A binder for this site on a bacterial IscR-family DNA-binding transcriptional regulator faces a mixed chemical problem. The surface is rich in arginine and lysine, whose charged tips need polar partners, while their long stems and a neighboring valine offer nonpolar surface to cover. All the structures and binding effects described here come from computation, and none has been measured.

The target sequence is: MSANSRLTVAVHILSWMALVARKRADPVTSERIALSVNTNPVVIRRTLGLLHKAGLVRSHRGVNAGWTLAKSAAAITLRDVSAALEQEGPFGLHASPPNPGCPVGRGIQPALSRVYGSLDHLIQQHLARTTIEQVLADTLSMTPGSNGI

The starting design, a 71-residue minibinder, is: SGEGRREFKEKLEEFREEEKKVENEEARKMLFLLLDDYEFEFDNGEDWTDDDFRELLKEMIRDLEYVLENQ

Predicted starting complex, target first:
Amino acid sequence: MSANSRLTVAVHILSWMALVARKRADPVTSERIALSVNTNPVVIRRTLGLLHKAGLVRSHRGVNAGWTLAKSAAAITLRDVSAALEQEGPFGLHASPPNPGCPVGRGIQPALSRVYGSLDHLIQQHLARTTIEQVLADTLSMTPGSNGI
Amino acid sequence: SGEGRREFKEKLEEFREEEKKVENEEARKMLFLLLDDYEFEFDNGEDWTDDDFRELLKEMIRDLEYVLENQ
Repeated sequence: MSANSRLTVAVHILSWMALVARKRADPVTSERIALSVNTNPVVIRRTLGLLHKAGLVRSHRGVNAGWTLAKSAAAITLRDVSAALEQEGPFGLHASPPNPGCPVGRGIQPALSRVYGSLDHLIQQHLARTTIEQVLADTLSMTPGSNGI
Repeated sequence: SGEGRREFKEKLEEFREEEKKVENEEARKMLFLLLDDYEFEFDNGEDWTDDDFRELLKEMIRDLEYVLENQ
């Protein structure tokens, strides 16, 4: 089991877009976003595509090509972002079926599925309470003199 | 005109065939997902000009070639 940063990257993108939107309403390019996130531009464009399909950002073509938020940063929860990425829960079951001739083997996956389902529910409830606006506010409070690009 | 639309669609189909031949599983999965993303954008370009489709085409080529070069 390894950590993944897909949610963090998506939240960074949206937070940066929210910060820029305070100053100008013009669409921003994936290249400008990639400068802030400092990661592979293909990852940025892939992530923007997922957010677009979920209605969290808008794609613009023509003279002012780029991306804008489709909703206020205060209206986008971390649960909305997690759902847009179609993320799986942090814990998985056995890749192969356990031994059915053993009572532990027969019962362990249903038992743990209930535990993991309860944890996933709590995680989603907590994510639903935090907005992009709140993440941005917290971020800026930890870095006075922000490095917004 | 519709020429940009046809150019994009033709190249999309070429990349879909190329994706099937990629041996690296992670690269093949990324190509598949990117192609779906670009097809989504293409399908939703109802008022786009030929230049809009050509810009999308350039973006698609850049992203997919990056994945192919770094597999």

The binder meets the target with its second and third helices and the loop between them. Each candidate makes one mutation in the binder and is compared with the baseline, the best design up to that point.

Phe40Asn replaces an aromatic ring on the binder's second helix that rests against the target's His52 and Lys53. For this variant, the interface is predicted to bind worse. No reliable bound arrangement emerges, so its contacts cannot be read. A small polar amide probably cannot cover the histidine ring and lysine stem as phenylalanine does.

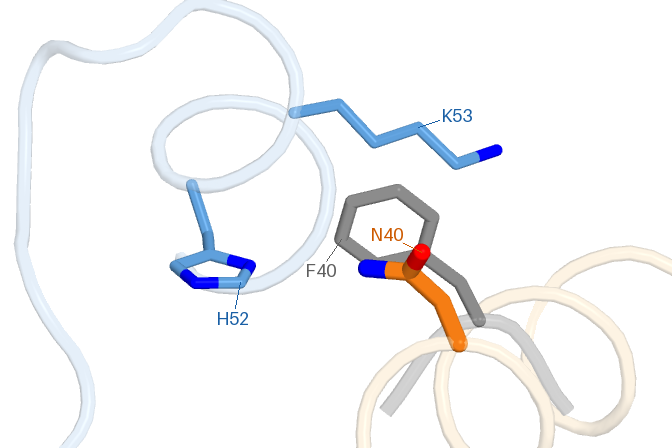
Phe40Asn beside the target's His52 and Lys53, with the old side chain in gray, the new one in orange and target residues in blue. Throughout, dashed lines are the polar contacts of just the one model drawn; the discussion ignores those that don't recur across predictions.

Glu59Lys reverses the charge of a third-helix residue that forms a salt bridge with the target's Arg61. The mutation pushes predicted binding downward, and the model cannot place the binder with confidence. The likely cause is that an attraction becomes a repulsion in an already positive region.

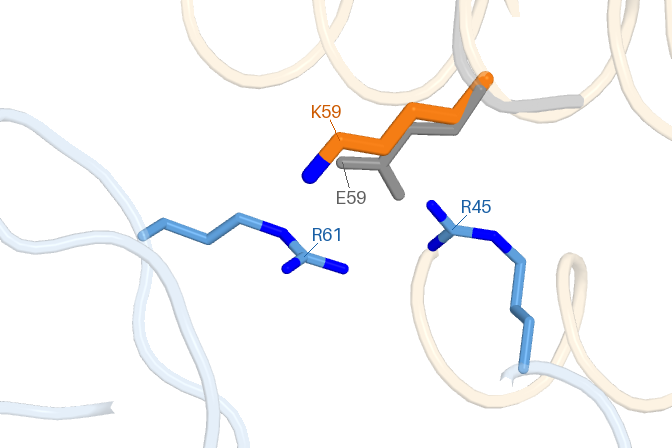
Glu59Lys with the target's Arg45 and Arg61.

Leu33Glu puts an acid on the second helix, where leucine lies against the target's Arg46. Compared with the baseline, it produces about equivalent predicted binding. The glutamate still packs against Arg46 and adds a salt bridge to it, but the cost of stripping water from two charges may cancel that gain. Leucine stays.

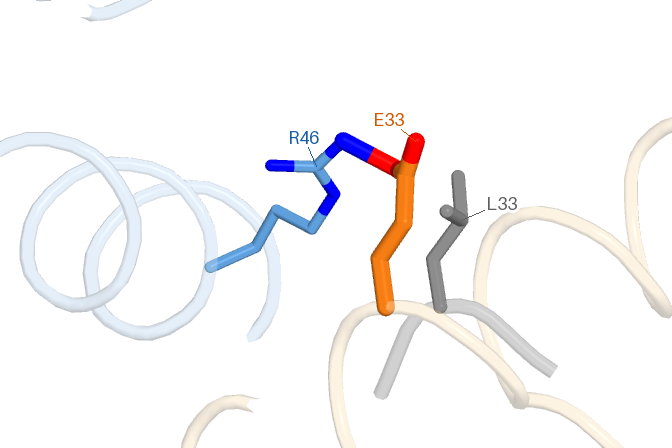
Leu33Glu with the target's Arg46.

Tyr66Gln removes a third-helix ring that covers the target's Asn40 and Val42. Carrying this mutation, the modelled complex appears less stable than the baseline. The binder's placement becomes uncertain. Glutamine can hydrogen-bond, but it presumably lacks the broad face needed to shield the valine.

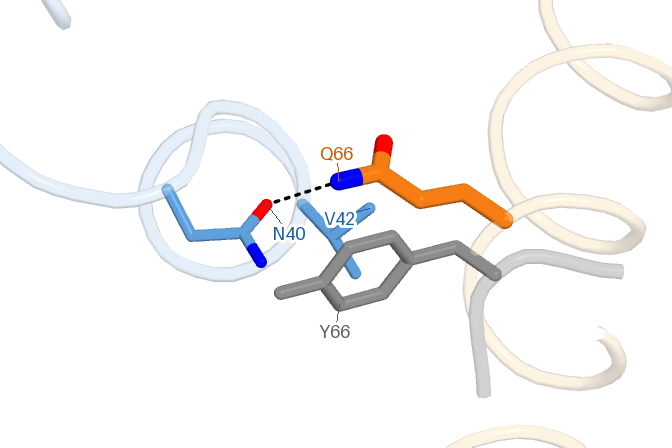
Tyr66Gln with the target's Asn40 and Val42.

Glu55Gln neutralizes a third-helix acid that has no lasting contact with the target. The computed outcome is a large stabilization of the complex. Gln55 hydrogen-bonds to the backbone of the target's Gly62. The binder's Glu41 also gains a salt bridge with the target's Arg61, and packs against the target's His52 instead of hydrogen-bonding to it. An amide can donate a hydrogen bond as well as accept one, which may suit exposed loop backbone better than a carboxylate of the same length. This candidate becomes the baseline.

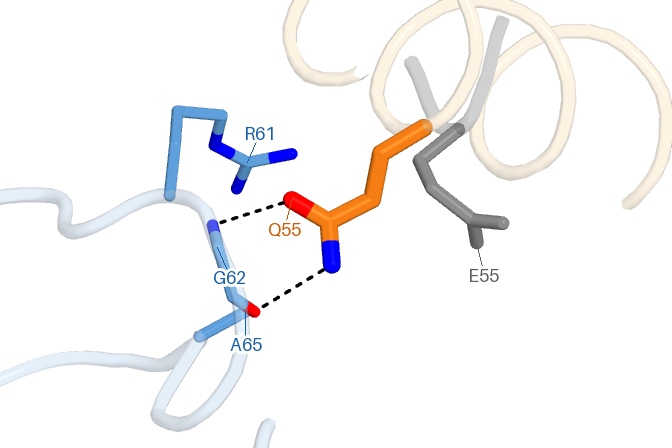
Glu55Gln with the target's Arg61, Gly62 and Ala65.

Gln55Ser shortens the side chain that now reaches the backbone of the target's Gly62. Taken on its own, it appears to disfavor binding in the model. Serine hydrogen-bonds to the target's Arg61 instead, and the binder's Asp52 picks up the bond to Gly62, while Glu41 loses its salt bridge to Arg61 and its packing on His52. Serine seems too short to do glutamine's job, so Gln55 is retained.

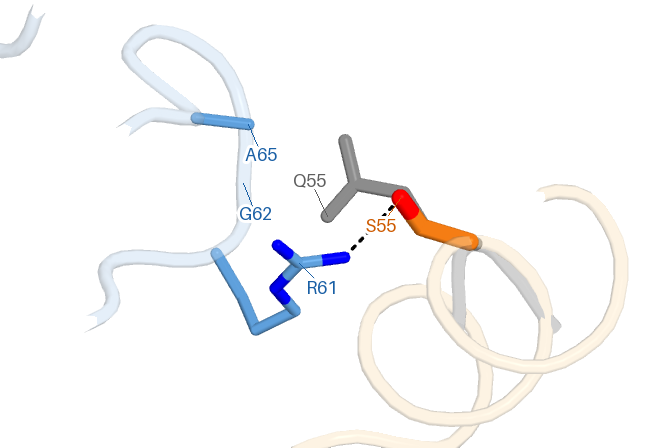
Gln55Ser with the target's Arg61, Gly62 and Ala65.

Asp36Thr alters a second-helix residue that only grazes the target's Lys53. This variant is predicted to bind far worse. Threonine makes the same marginal contact, but the binder's Glu41 loses its bonds to the target's Ser59 and Arg61 and gains one to His52. The local contact does not explain so large a drop. Losing a negative charge near lysine, or placing a beta-branched residue in a helix, could contribute.

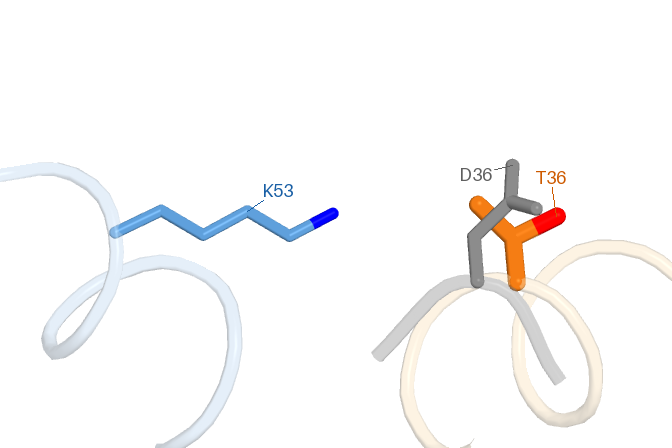
Asp36Thr with the target's Lys53.

Arg62Asn replaces a third-helix arginine that pairs with the target's Glu31 but also sits near the like charge of the target's Arg45. The mutation moves computed binding downward. Asparagine finds no consistent partner, and the binder's Glu41 again loses its salt bridge with Arg61. The pairing with Glu31 apparently matters more than relief from the repulsion.

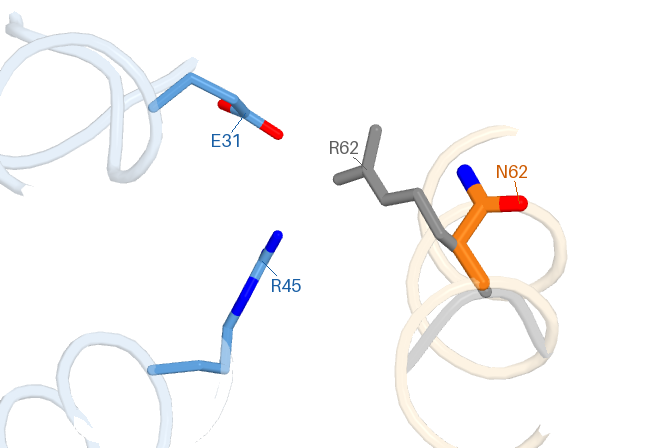
Arg62Asn with the target's Glu31 and Arg45.

Gln55Asp exchanges the amide bonded to the target's Gly62 backbone for a short acid. Relative to the baseline, it gives looser predicted binding. Aspartate merely brushes the target's Arg61 and Gly62, and the binder's Asp52 takes up the backbone bond. Together with the glutamate and serine results, this suggests that the position needs both reach and a neutral hydrogen-bonding group.

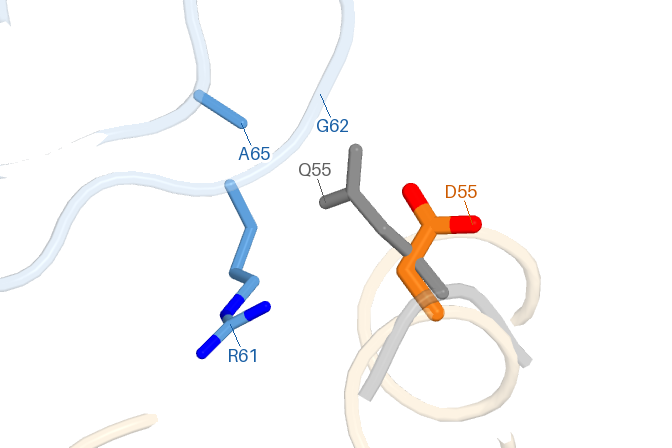
Gln55Asp with the target's Arg61, Gly62 and Ala65.

Leu56Val changes a third-helix residue that is only faintly in contact with the target's Arg61. With this mutation, the modelled complex appears far less stable than the baseline. Valine actually packs against Arg61, although the binder's Glu41 stops packing on the target's His52. Valine is smaller and a poorer helix former than leucine, so the damage may lie in the binder's own fold.

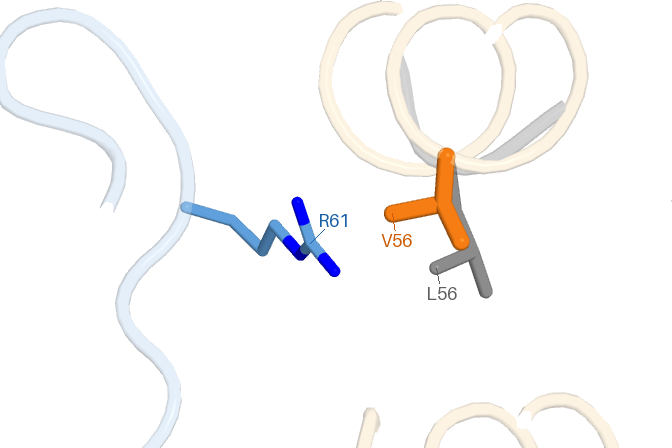
Leu56Val with the target's Arg61.

Leu34Met swaps one hydrophobic residue for another on the second helix, where leucine fits against the target's Val42 and Arg46. The predicted result is a strongly destabilized complex, with no dependable binding geometry. Methionine is longer, unbranched and more flexible, which suggests that this spot demands a particular shape as well as nonpolar character.

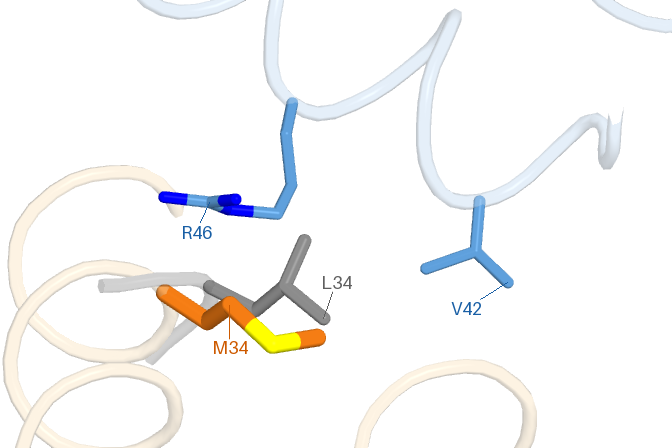
Leu34Met with the target's Val42 and Arg46.

Trp48Tyr changes the aromatic residue in the binder's loop that lies against the target's Arg61. By itself, it appears to favor binding in the prediction. Tyrosine keeps that packing. Elsewhere, the binder's Asp37 closes on the target's Gly49, its Val67 meets the target's Val42, and its Arg62 no longer crowds the target's Arg45. The smaller ring may let both helices settle more closely. Tyr48 joins Gln55 in the baseline.

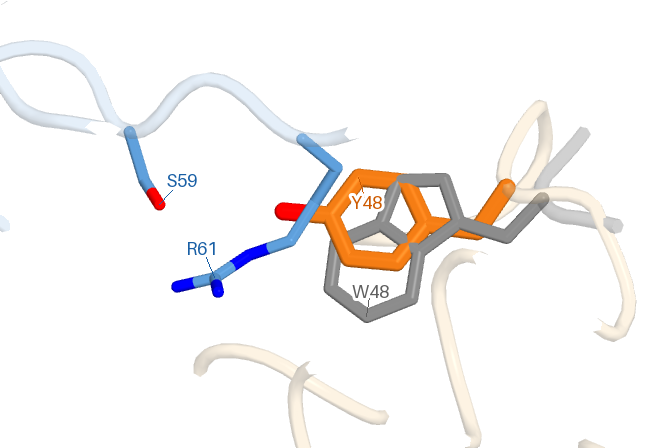
Trp48Tyr with the target's Ser59 and Arg61.

Leu33Glu is tested on this new baseline, where leucine still rests on the target's Arg46. The variant is predicted to bind about as well as the baseline. Glutamate forms salt bridges with the target's Arg6 and Arg46, and the binder gains contacts with the target's Asn40, Val42 and Val43. However, the binder's Asp37 loses its salt bridges to Arg46 and Lys53. The two acids seem to compete for Arg46, and the mutation is not kept.

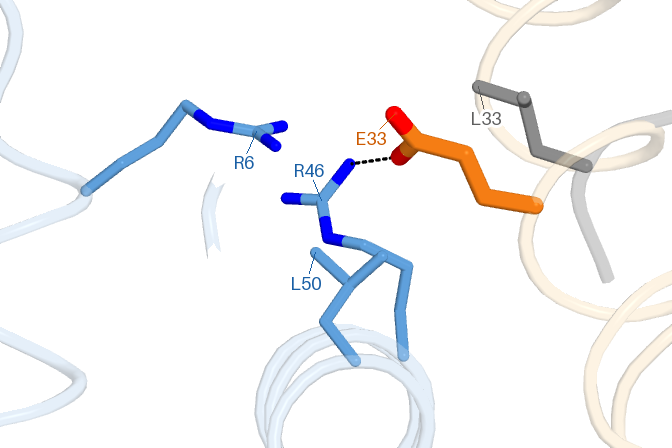
Leu33Glu with the target's Arg6, Arg46 and Leu50.

Lys9Arg keeps the positive charge at a first-helix position that has no regular contact with the target. It pushes predicted binding upward. Arginine makes no steady target contact either, so the interface offers no explanation, although an effect on the binder's own helices is possible. Arg9 is carried forward with Tyr48 and Gln55.

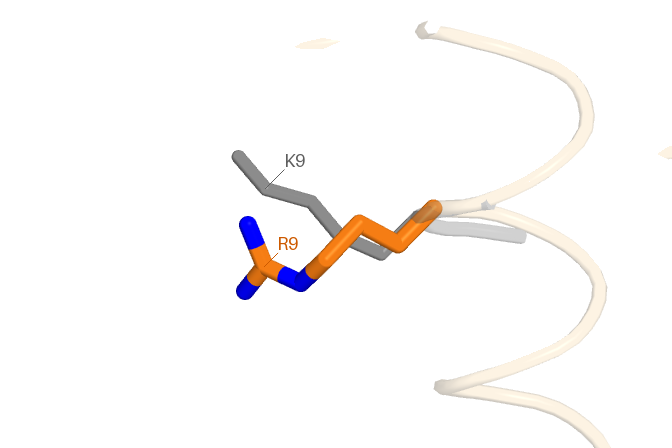
Lys9Arg, with no target residue close enough to be drawn.

Asp52Glu lengthens a third-helix acid that packs against the target's Arg61. Set against the baseline, it produces much looser computed binding. Glutamate still touches Arg61, but the contacts around the target's Arg45 are rearranged. The binder's Tyr38 and Glu41 lose their hold on that arginine, Asp63 forms a salt bridge with it, and the binder's Arg62 comes close to it again. The extra methylene may shift how the binder sits, or disturb the end of the helix next to the loop.

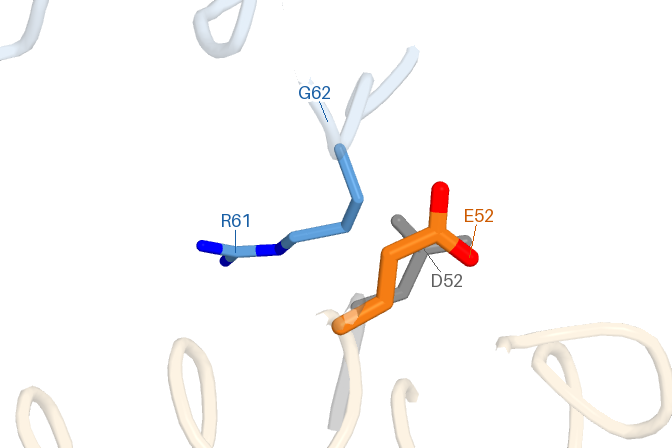
Asp52Glu with the target's Arg61 and Gly62.

Arg62His puts a shorter, mostly neutral ring in place of the binder arginine that pairs with the target's Glu31. The complex carrying it appears less stable in the model. Histidine makes no sustained contact, and a new salt bridge between the binder's Asp63 and the target's Arg45 does not make up the loss. As with asparagine, the probable shortfall is in length and positive charge.

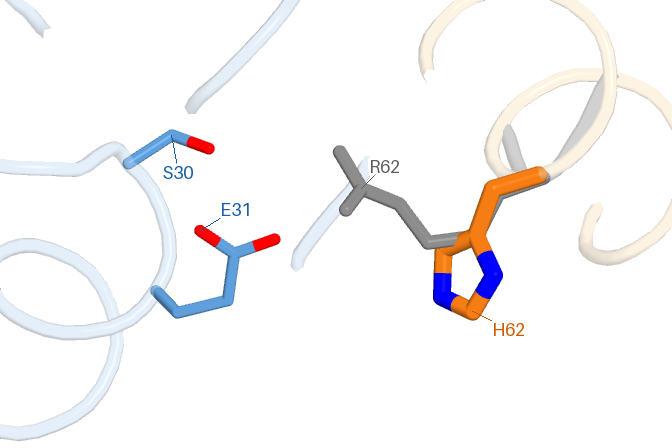
Arg62His with the target's Ser30 and Glu31.

Leu33Glu now goes into the baseline containing Arg9, again replacing leucine's packing on the target's Arg46. Here the predicted outcome is a destabilized complex. Glutamate bridges to the target's Arg6 and Arg46 and touches its Leu50, while the binder's Asp37 once more loses its salt bridges. The binder's Asp36 takes over Lys53, and its Lys29 approaches the like charge of Arg6. That repulsion may tip an otherwise even trade. In none of the three backgrounds does the acid improve on leucine, which remains.

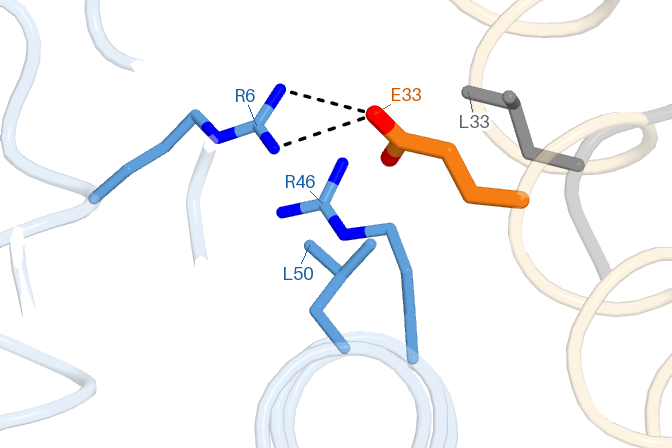
Leu33Glu in the Arg9 background, with the target's Arg6, Arg46 and Leu50.

Gln55Asp is also tested in this background, where glutamine still bonds to the backbone of the target's Gly62. On its own, it appears to disfavor predicted binding strongly. Aspartate holds no steady contact with the target, which again suggests that a short acid cannot stand in for the longer amide.

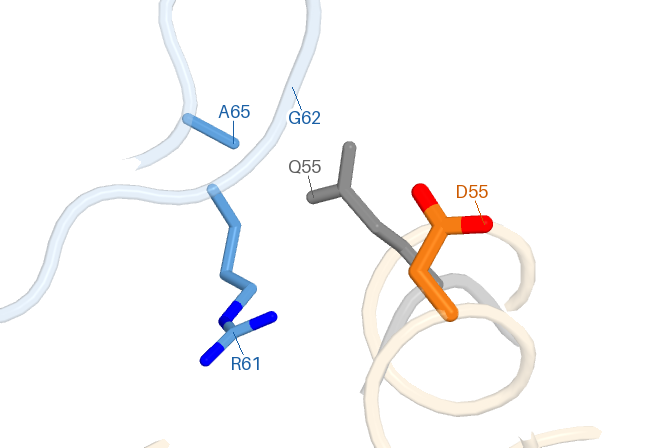
Gln55Asp in the background containing Arg9 and Tyr48, with the target's Arg61, Gly62 and Ala65.

Glu41Lys reverses the charge of a second-helix residue that bridges the target's Arg45 and Arg61, hydrogen-bonds to its Ser59 and packs on its His52. For this variant, the interface is predicted to bind far worse, and no trustworthy docking is found. A positive charge between two arginines would be expected to repel both.

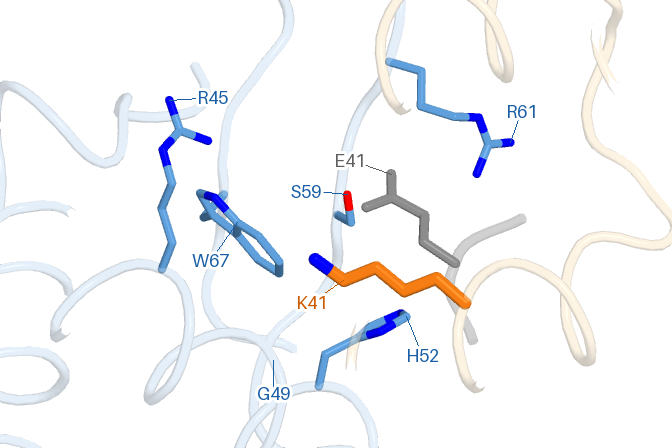
Glu41Lys with the target's Arg45, Gly49, His52, Ser59, Arg61 and Trp67.

The best design overall is Lys9Arg/Trp48Tyr/Glu55Gln. Its interface is modelled with confidence, and it is predicted to bind far better than the starting design.

Its sequence is: SGEGRREFREKLEEFREEEKKVENEEARKMLFLLLDDYEFEFDNGEDYTDDDFRQLLKEMIRDLEYVLENQ

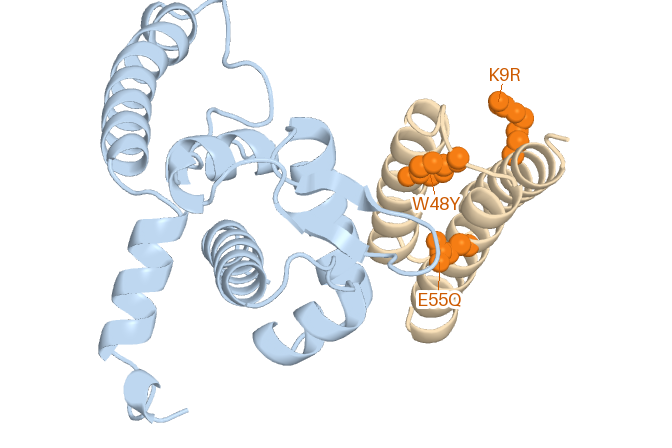
The whole final complex, with the target in pale blue, the binder in pale orange and the side chains that differ from the start as orange spheres.

The predictions favor a binder that places its charges precisely. Glu41 serves the target's Arg45 and Arg61, Glu59 also pairs with Arg61, and Arg62 reaches the target's Glu31. The binder's Asp37 bridges Arg46 and Lys53, although it is never mutated directly. Beside the target's loop, the favored residues are a long neutral amide at binder position 55 for the Gly62 backbone, and tyrosine at 48 and a short acid at 52 against Arg61.

Nonpolar cover matters as well. The models favor leucine at binder position 34 against the target's Val42 and Arg46, an aromatic ring at 40 over His52 and Lys53, and another at 66 over Asn40 and Val42. Asp36, Leu56 and Arg9 are worth keeping despite having little or no contact with the target. The predictions argue against lysine at 41 or 59, small polar replacements for the rings at 40 and 66, shorter side chains at 55 or 62, and an extra acid at 33, whose new salt bridges bring no net gain. Even conservative swaps at 34, 52 and 56 carry a large predicted cost.